Student: The target is a DUF4143 domain-containing protein from Geothermobacter, possibly just one domain of it. Its sequence is: MDFVIENAMGELIGVEVKAAATVQGRDLRGLKRLANVAGKQFRLGVILYDGTETLPLGDRLWAAPLSSLWGG

The starting binder is a nanobody of 122 residues, numbered sequentially along the chain: QVQLQESGGGSVQAGGSLKLSCAASGRTDNLLAMGWFRQAPGQDREFVATIYIGGRTYYADSVKGRFTISRDNAKNTGYLQMNSLKPEDTAVYYCAASEILTKDPGKNYNYWGQGTQVTVSS

Modelled complex:
Amino acid sequence: MDFVIENAMGELIGVEVKAAATVQGRDLRGLKRLANVAGKQFRLGVILYDGTETLPLGDRLWAAPLSSLWGG
Amino acid sequence: QVQLQESGGGSVQAGGSLKLSCAASGRTDNLLAMGWFRQAPGQDREFVATIYIGGRTYYADSVKGRFTISRDNAKNTGYLQMNSLKPEDTAVYYCAASEILTKDPGKNYNYWGQGTQVTVSS
Repeated sequence: MDFVIENAMGELIGVEVKAAATVQGRDLRGLKRLANVAGKQFRLGVILYDGTETLPLGDRLWAAPLSSLWGG
Repeated sequence: QVQLQESGGGSVQAGGSLKLSCAASGRTDNLLAMGWFRQAPGQDREFVATIYIGGRTYYADSVKGRFTISRDNAKNTGYLQMNSLKPEDTAVYYCAASEILTKDPGKNYNYWGQGTQVTVSS
């Protein structure tokens, strides 16, 4: 897991960055660990990858394209 | 490390319905996709449907509107509800699972069941 963002209410967003066009199940381990440790404070986990689709992965986890960081 | 077992196949008249099940056992915690493929005699195996762990679904054009894929994550079981069946749907149906999400939902399946026969008569 690459970094954690905390908002003013103490809620946590986990971010993982993968330089690949695919997501593997093991890539989610860090985000899942954060969710388990943070409990109710865990708001959202995102894996940013080199693909084109934003995909829900269940349990407040998402895969999103790295390109989504650039507006357009 | 993952075993898949299909059930629910059988014979039905055209227009009828069947529901296939696929139970996954073993080391299932890294599975990201579960899908169905089919193979008729003398033809290549073809993609039917897949469901990703978060609920996104994909269907082959030939089955859209007639088949519905679903998944019960607590039971590690996938389902394929097949309605309005046609003789052309006759095939051995295979459950498949993957630890990888890619752009092509019909590729990169690591685990396969043994198949269940579906026969649709006129």

How does it sit?

Tutor: All the structures and binding outcomes we discuss come from computational prediction, not measurement. The nanobody covers two stretches of the target. Its CDR1 and CDR3 meet a loop and the start of a helix, from Thr22 to Gly25, with CDR1's Arg27 near the target's similarly charged Arg29. Its CDR2 lies along a loop and strand, from the target's Glu53 to Leu57.

Student: The first step is Glu99Asp in CDR3, where the glutamate shares a backbone hydrogen bond with the target's Gly25. What happens?

Tutor: It is predicted to be damaging, and the model cannot place the nanobody reliably. A backbone bond should be available to either residue, so the contacts don't explain this. The starting design remains the incumbent, the best so far, on which each step builds.

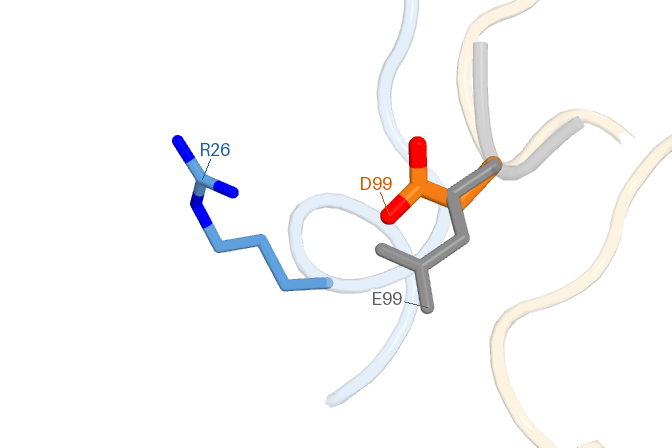
Glu99Asp near the target's Arg26, with the old side chain gray, the new one orange and target residues blue, as in all the close-ups. Dashes in these pictures mark polar contacts in a single prediction; only those that persist from model to model count as bonds in the text.

Student: What about Asn30Asp in CDR1? The asparagine rests against the target's Gly25.

Tutor: This mutation is predicted to be advantageous and enters the incumbent. Aspartate keeps that packing and adds a salt bridge to the target's Arg29. The likely benefit is a complementary charge with almost no change in shape.

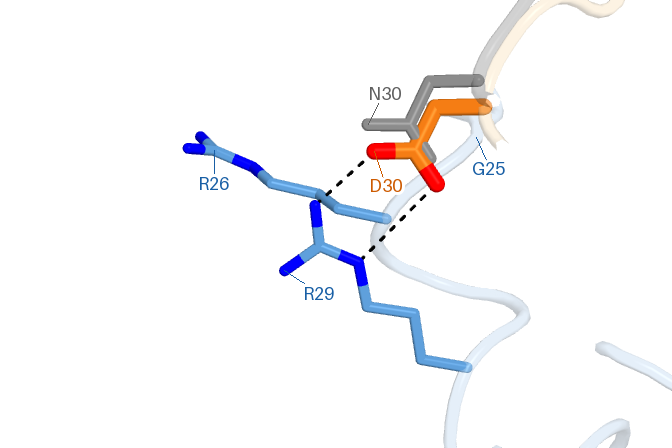
Asn30Asp with the target's Gly25, Arg26 and Arg29.

Student: Next is Leu32Ser/Leu101Arg. In CDR1, Leu32 packs against the target's Val23, Gln24 and Gly25; in CDR3, Leu101 bonds backbone to backbone with that same Val23.

Tutor: The pair is predicted to be severely damaging, with no dependable pose. Replacing two greasy side chains with polar ones may undermine the packing there, though this step cannot divide the blame.

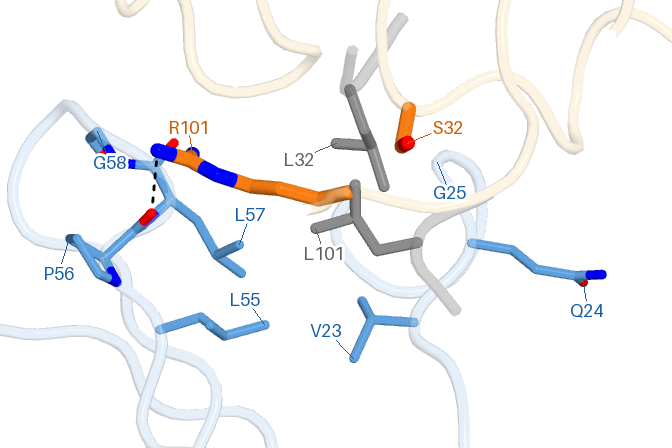
Leu32Ser/Leu101Arg with the target's Val23 to Gly25 and Leu55 to Gly58.

Student: And Asp30Trp/Leu32Asp? That changes the salt bridge partner of the target's Arg29 and the leucine lying over its Val23 to Gly25.

Tutor: Together they are predicted to be very damaging, and the placement becomes uncertain. Tryptophan cannot form the salt bridge, while aspartate puts a charge where a hydrocarbon sat. Either could matter.

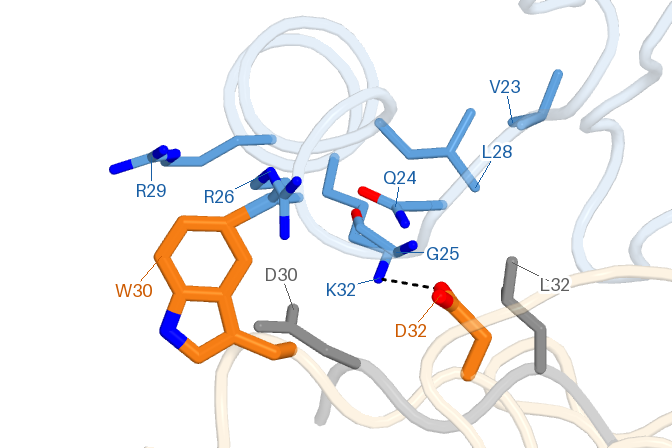
Asp30Trp/Leu32Asp with the target's Val23 to Arg26, Leu28, Arg29 and Lys32.

Student: How does Arg56Lys in CDR2 fare? In the incumbent, the arginine makes a salt bridge to the target's Glu53, hydrogen bonds to its Thr54 backbone and packs on its Leu55.

Tutor: The swap is predicted to be damaging. Lysine only grazes Leu55, and the nanobody's Arg27 sits near the target's Arg29 again. Positive charge alone seems insufficient: arginine's flat guanidinium group can reach several partners at once.

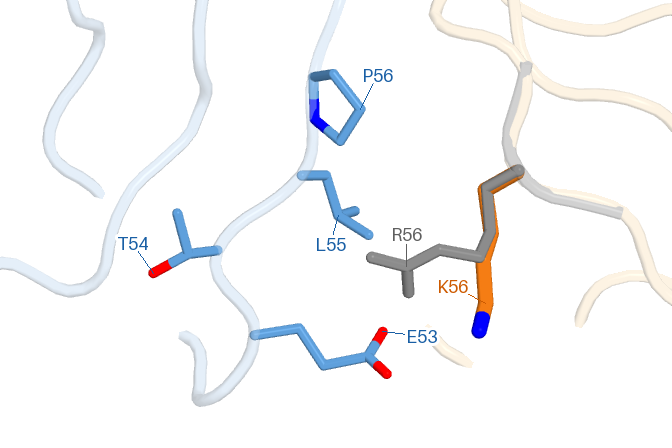
Arg56Lys with the target's Glu53, Thr54, Leu55 and Pro56.

Student: Also in CDR2 comes Ile53Leu/Gly54Thr. The isoleucine packs on the target's Leu57, and the glycine skims its Pro56 to Gly58.

Tutor: This is predicted to be heavily damaging, leaving no trustworthy binding mode. Threonine may crowd the target's strand, or leucine's different branching may fit poorly; the two effects aren't separated.

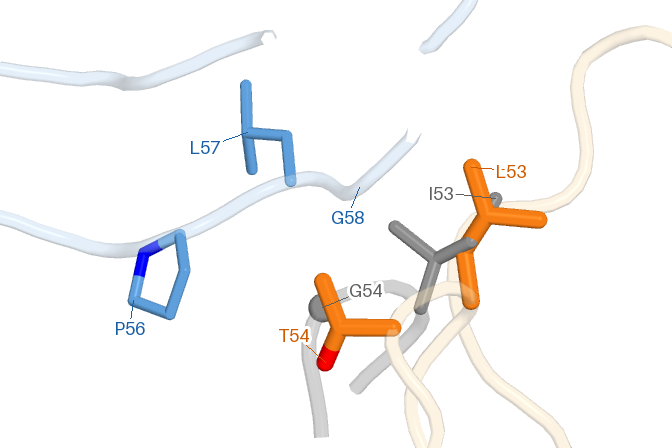
Ile53Leu/Gly54Thr with the target's Pro56, Leu57 and Gly58.

Student: Take Leu32Ala by itself, where the leucine covers the target's Val23, Gln24 and Gly25.

Tutor: That single mutation is predicted to be severely damaging, and no reliable pose emerges. Alanine is nonpolar too, so leucine's size and reach probably matter.

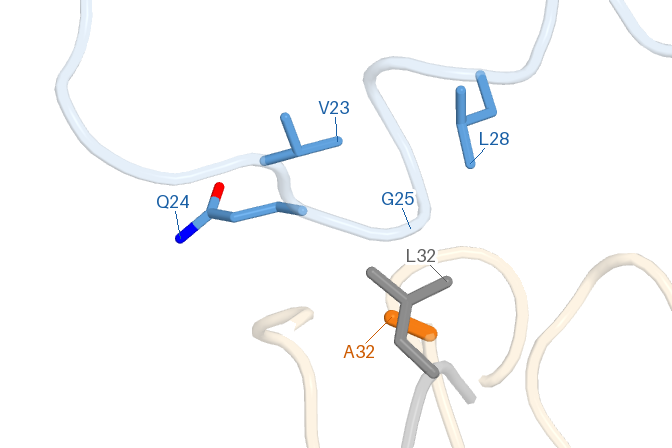
Leu32Ala with the target's Val23, Gln24, Gly25 and Leu28.

Student: What of Leu32Pro/Tyr58Glu? It involves the same leucine and a CDR2 tyrosine that here just brushes the target's Glu53 and Leu55.

Tutor: The combination is predicted to be highly damaging, with the docking unresolved. Proline lacks leucine's reach and constrains the backbone, while glutamate could repel the target's Glu53. Both are plausible causes.

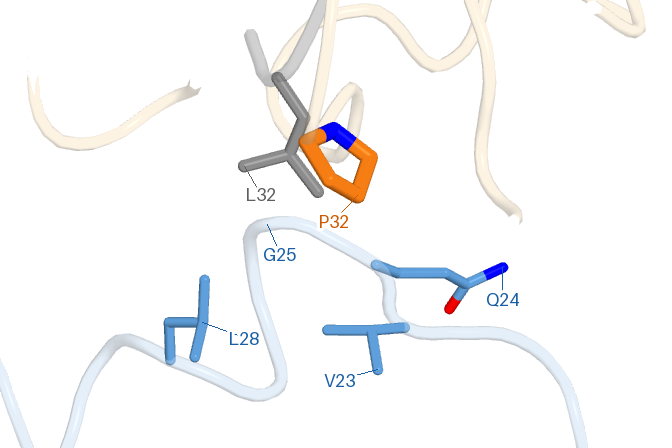
Leu32Pro with the target's Val23, Gln24, Gly25 and Leu28.

Student: Then Tyr58Phe, which removes only the hydroxyl from that tyrosine beside the target's Glu53 and Leu55?

Tutor: It is predicted to be tolerated, scoring about level, and the incumbent stays. Phenylalanine has no consistent target contact, and the nanobody's Arg56 loses its bond to the target's Thr54 backbone. The hydroxyl appears dispensable in this design.

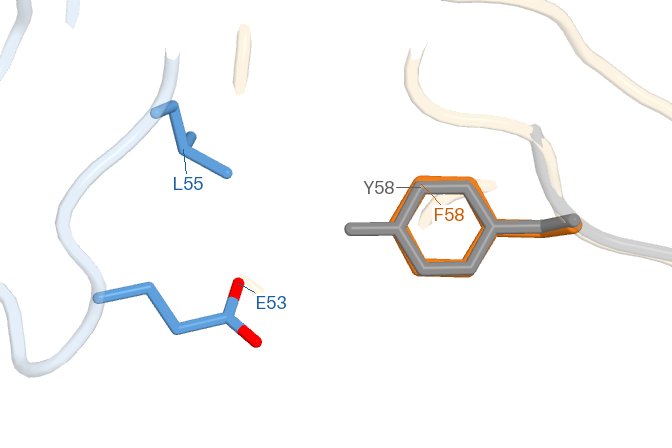
Tyr58Phe with the target's Glu53 and Leu55.

Student: Asp30Arg reverses the charge of the residue that touches the target's Gly25 and pairs with its Arg29. What follows?

Tutor: The reversal is predicted to be damaging. Arginine still packs on Gly25, but now brings positive charge close to Arg29. Aspartate outperforms both asparagine and arginine, which suggests that charge is what counts here.

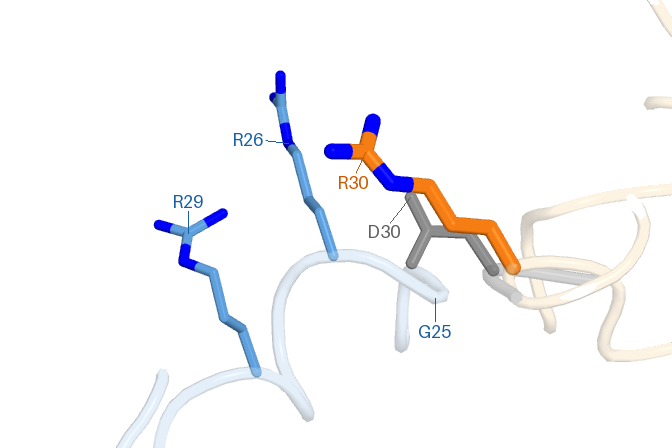
Asp30Arg with the target's Gly25, Arg26 and Arg29.

Student: How about Gly54Leu, at the glycine lightly touching the target's Pro56, Leu57 and Gly58?

Tutor: It is predicted to be very damaging, and the model finds no convincing pose. There may be no room for a side chain, or the loop may need glycine's backbone freedom. Either would also fit the earlier threonine result.

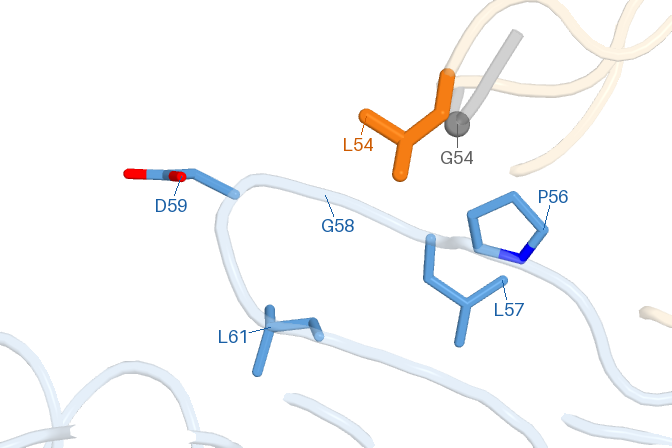
Gly54Leu with the target's Pro56 to Asp59 and Leu61.

Student: Now Leu32Asp alone, again replacing the leucine against the target's Val23 to Gly25.

Tutor: This is predicted to be severely damaging, without a credible pose. It is therefore enough to account for the Asp30Trp/Leu32Asp result. Every replacement tried here is smaller and less hydrophobic than leucine, so lost packing is the likely common thread.

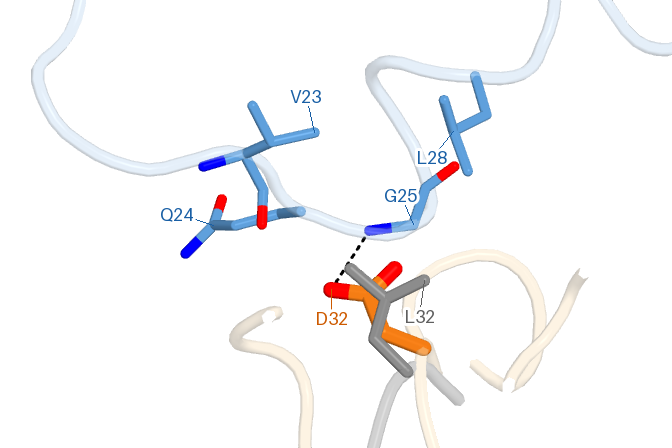
Leu32Asp with the target's Val23, Gln24, Gly25 and Leu28.

Student: Consider Ile53Pro/Glu99Val. The isoleucine leans on the target's Leu57, and the glutamate has the backbone bond to its Gly25.

Tutor: The pair is predicted to be strongly damaging, although both new residues keep those contacts. Elsewhere, the nanobody's Asp30 gains packing on the target's Arg26, and its Gly54 gains a backbone bond with the target's Pro56. But its Leu32 lets go of the target's Val23, and its Arg56 loses the bond to the target's Thr54. The whole interface may have shifted, and neither mutation can be singled out.

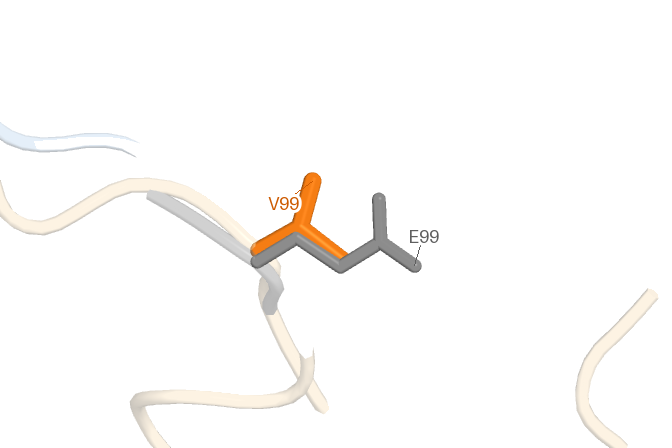
Glu99Val, with no target residue close enough to be drawn.

Student: What about Gly106Ser, at a CDR3 position with no lasting target contact?

Tutor: It is predicted to be advantageous and joins Asp30 in the incumbent. Serine makes no steady contact either, but the nanobody's Ile100 now packs on the target's Gln24. Perhaps a less flexible residue settles the loop, though the contacts don't establish that.

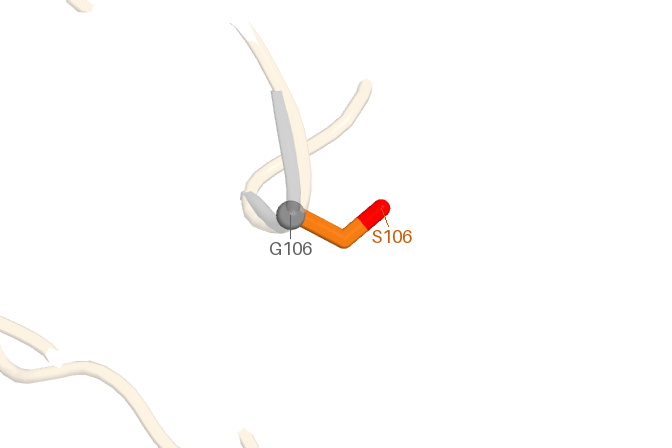
Gly106Ser, with no target residue near enough to be shown.

Student: Next, Tyr58Trp/Ser98Ala. In this incumbent the tyrosine hydrogen bonds to the target's Glu53, while the CDR3 serine has no regular target partner.

Tutor: These are predicted to be damaging. Neither new residue holds a contact, the nanobody's Tyr52 and Arg56 both come off the target's Leu55, and Arg56 loses its bond to the target's Thr54. The bulkier ring may disturb CDR2, but alanine could contribute too.

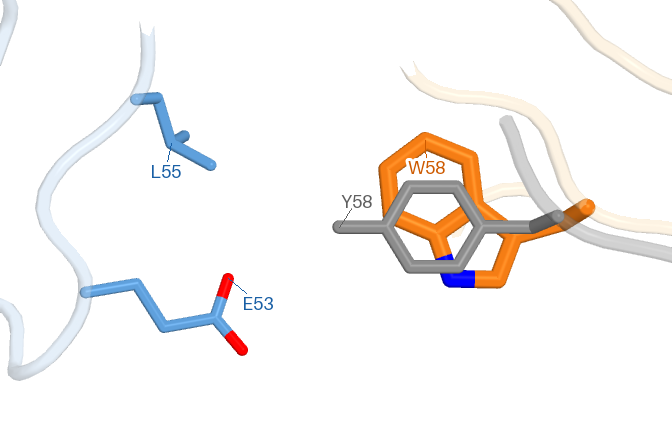
Tyr58Trp with the target's Glu53 and Leu55.

Student: And Glu99His, back at the backbone bond with the target's Gly25?

Tutor: Histidine is predicted to be very damaging, and the pose becomes unreliable. Since aspartate also loses ground, negative charge alone isn't enough. Glutamate may help shape CDR3, but its target contact doesn't reveal why it is preferred.

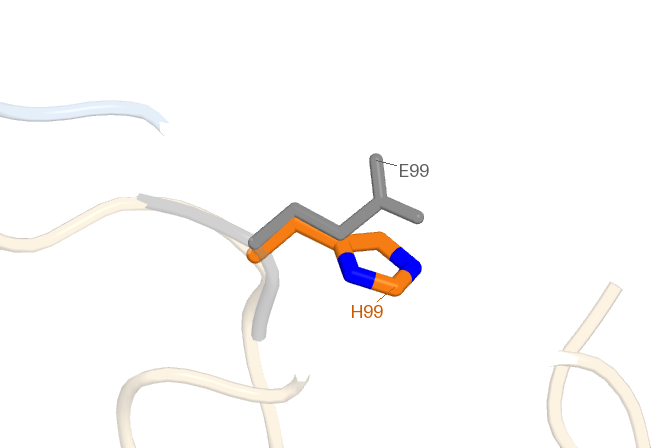
Glu99His, with no target residue within drawing range.

Student: What does Asp29His/Tyr52Lys do? CDR1's Asp29 makes a backbone hydrogen bond to the target's Lys32, and CDR2's Tyr52 packs on the target's Leu55.

Tutor: It is predicted to be severely damaging, with no secure placement. It removes an acid near a basic helix and trades an aromatic ring for a charge beside a leucine. Either might be responsible.

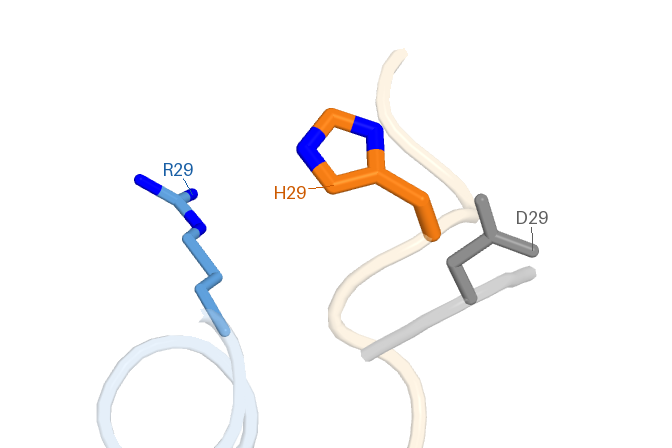
Asp29His with the target's Arg29.

Student: Then Thr102Gly/Lys103Pro in CDR3? The threonine packs on the target's Thr22, and the lysine has no steady contact.

Tutor: This pair is predicted to be advantageous and is kept. Glycine lightly touches the target's Ala21 and Thr22, proline brushes its Ala21, and the nanobody's Ile100 loses its packing on the target's Gln24. Those contacts don't explain the gain. Glycine and proline may favor a suitable turn, but neither can be credited alone.

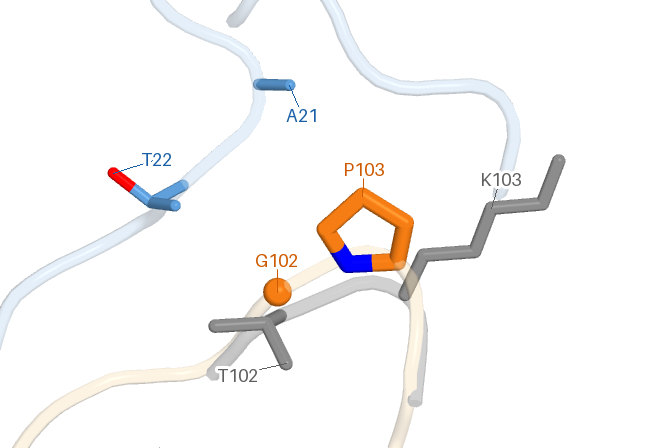
Thr102Gly/Lys103Pro with the target's Ala21 and Thr22.

Student: Which design comes out best overall?

Tutor: The one carrying Asn30Asp/Thr102Gly/Lys103Pro/Gly106Ser. It is predicted to be far better than the start, with a confidently modelled interface. Its sequence is: QVQLQESGGGSVQAGGSLKLSCAASGRTDDLLAMGWFRQAPGQDREFVATIYIGGRTYYADSVKGRFTISRDNAKNTGYLQMNSLKPEDTAVYYCAASEILGPDPSKNYNYWGQGTQVTVSS

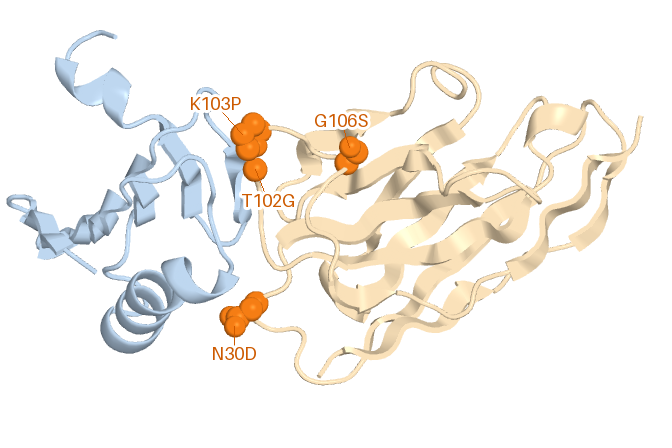
The whole final complex, with the target pale blue, the nanobody pale orange and side chains that differ from the start as orange spheres.

Student: So what does this target want from a binder?

Tutor: At the target's Val23 to Gly25, the predictions favor leucine at binder position 32, with an acid at 30 facing the target's Arg29. In CDR3 they favor keeping Glu99 and Leu101, whose backbones bond to that same stretch, and Ile100 against the target's Thr22. The loop beyond does better with Gly102 and Pro103 together, and with Ser106.

At the target's Glu53 to Leu57, they favor arginine at binder position 56 and glycine at 54, while 58 accepts tyrosine or phenylalanine. The binder's Tyr52 and Ile53 supply hydrophobic packing there, and its Asp29 reaches the target's Lys32, though none of these three is changed alone.

The predictions argue against small or polar residues at binder position 32, positive charge at 30, bulk at 54, lysine at 56, and aspartate or histidine at 99.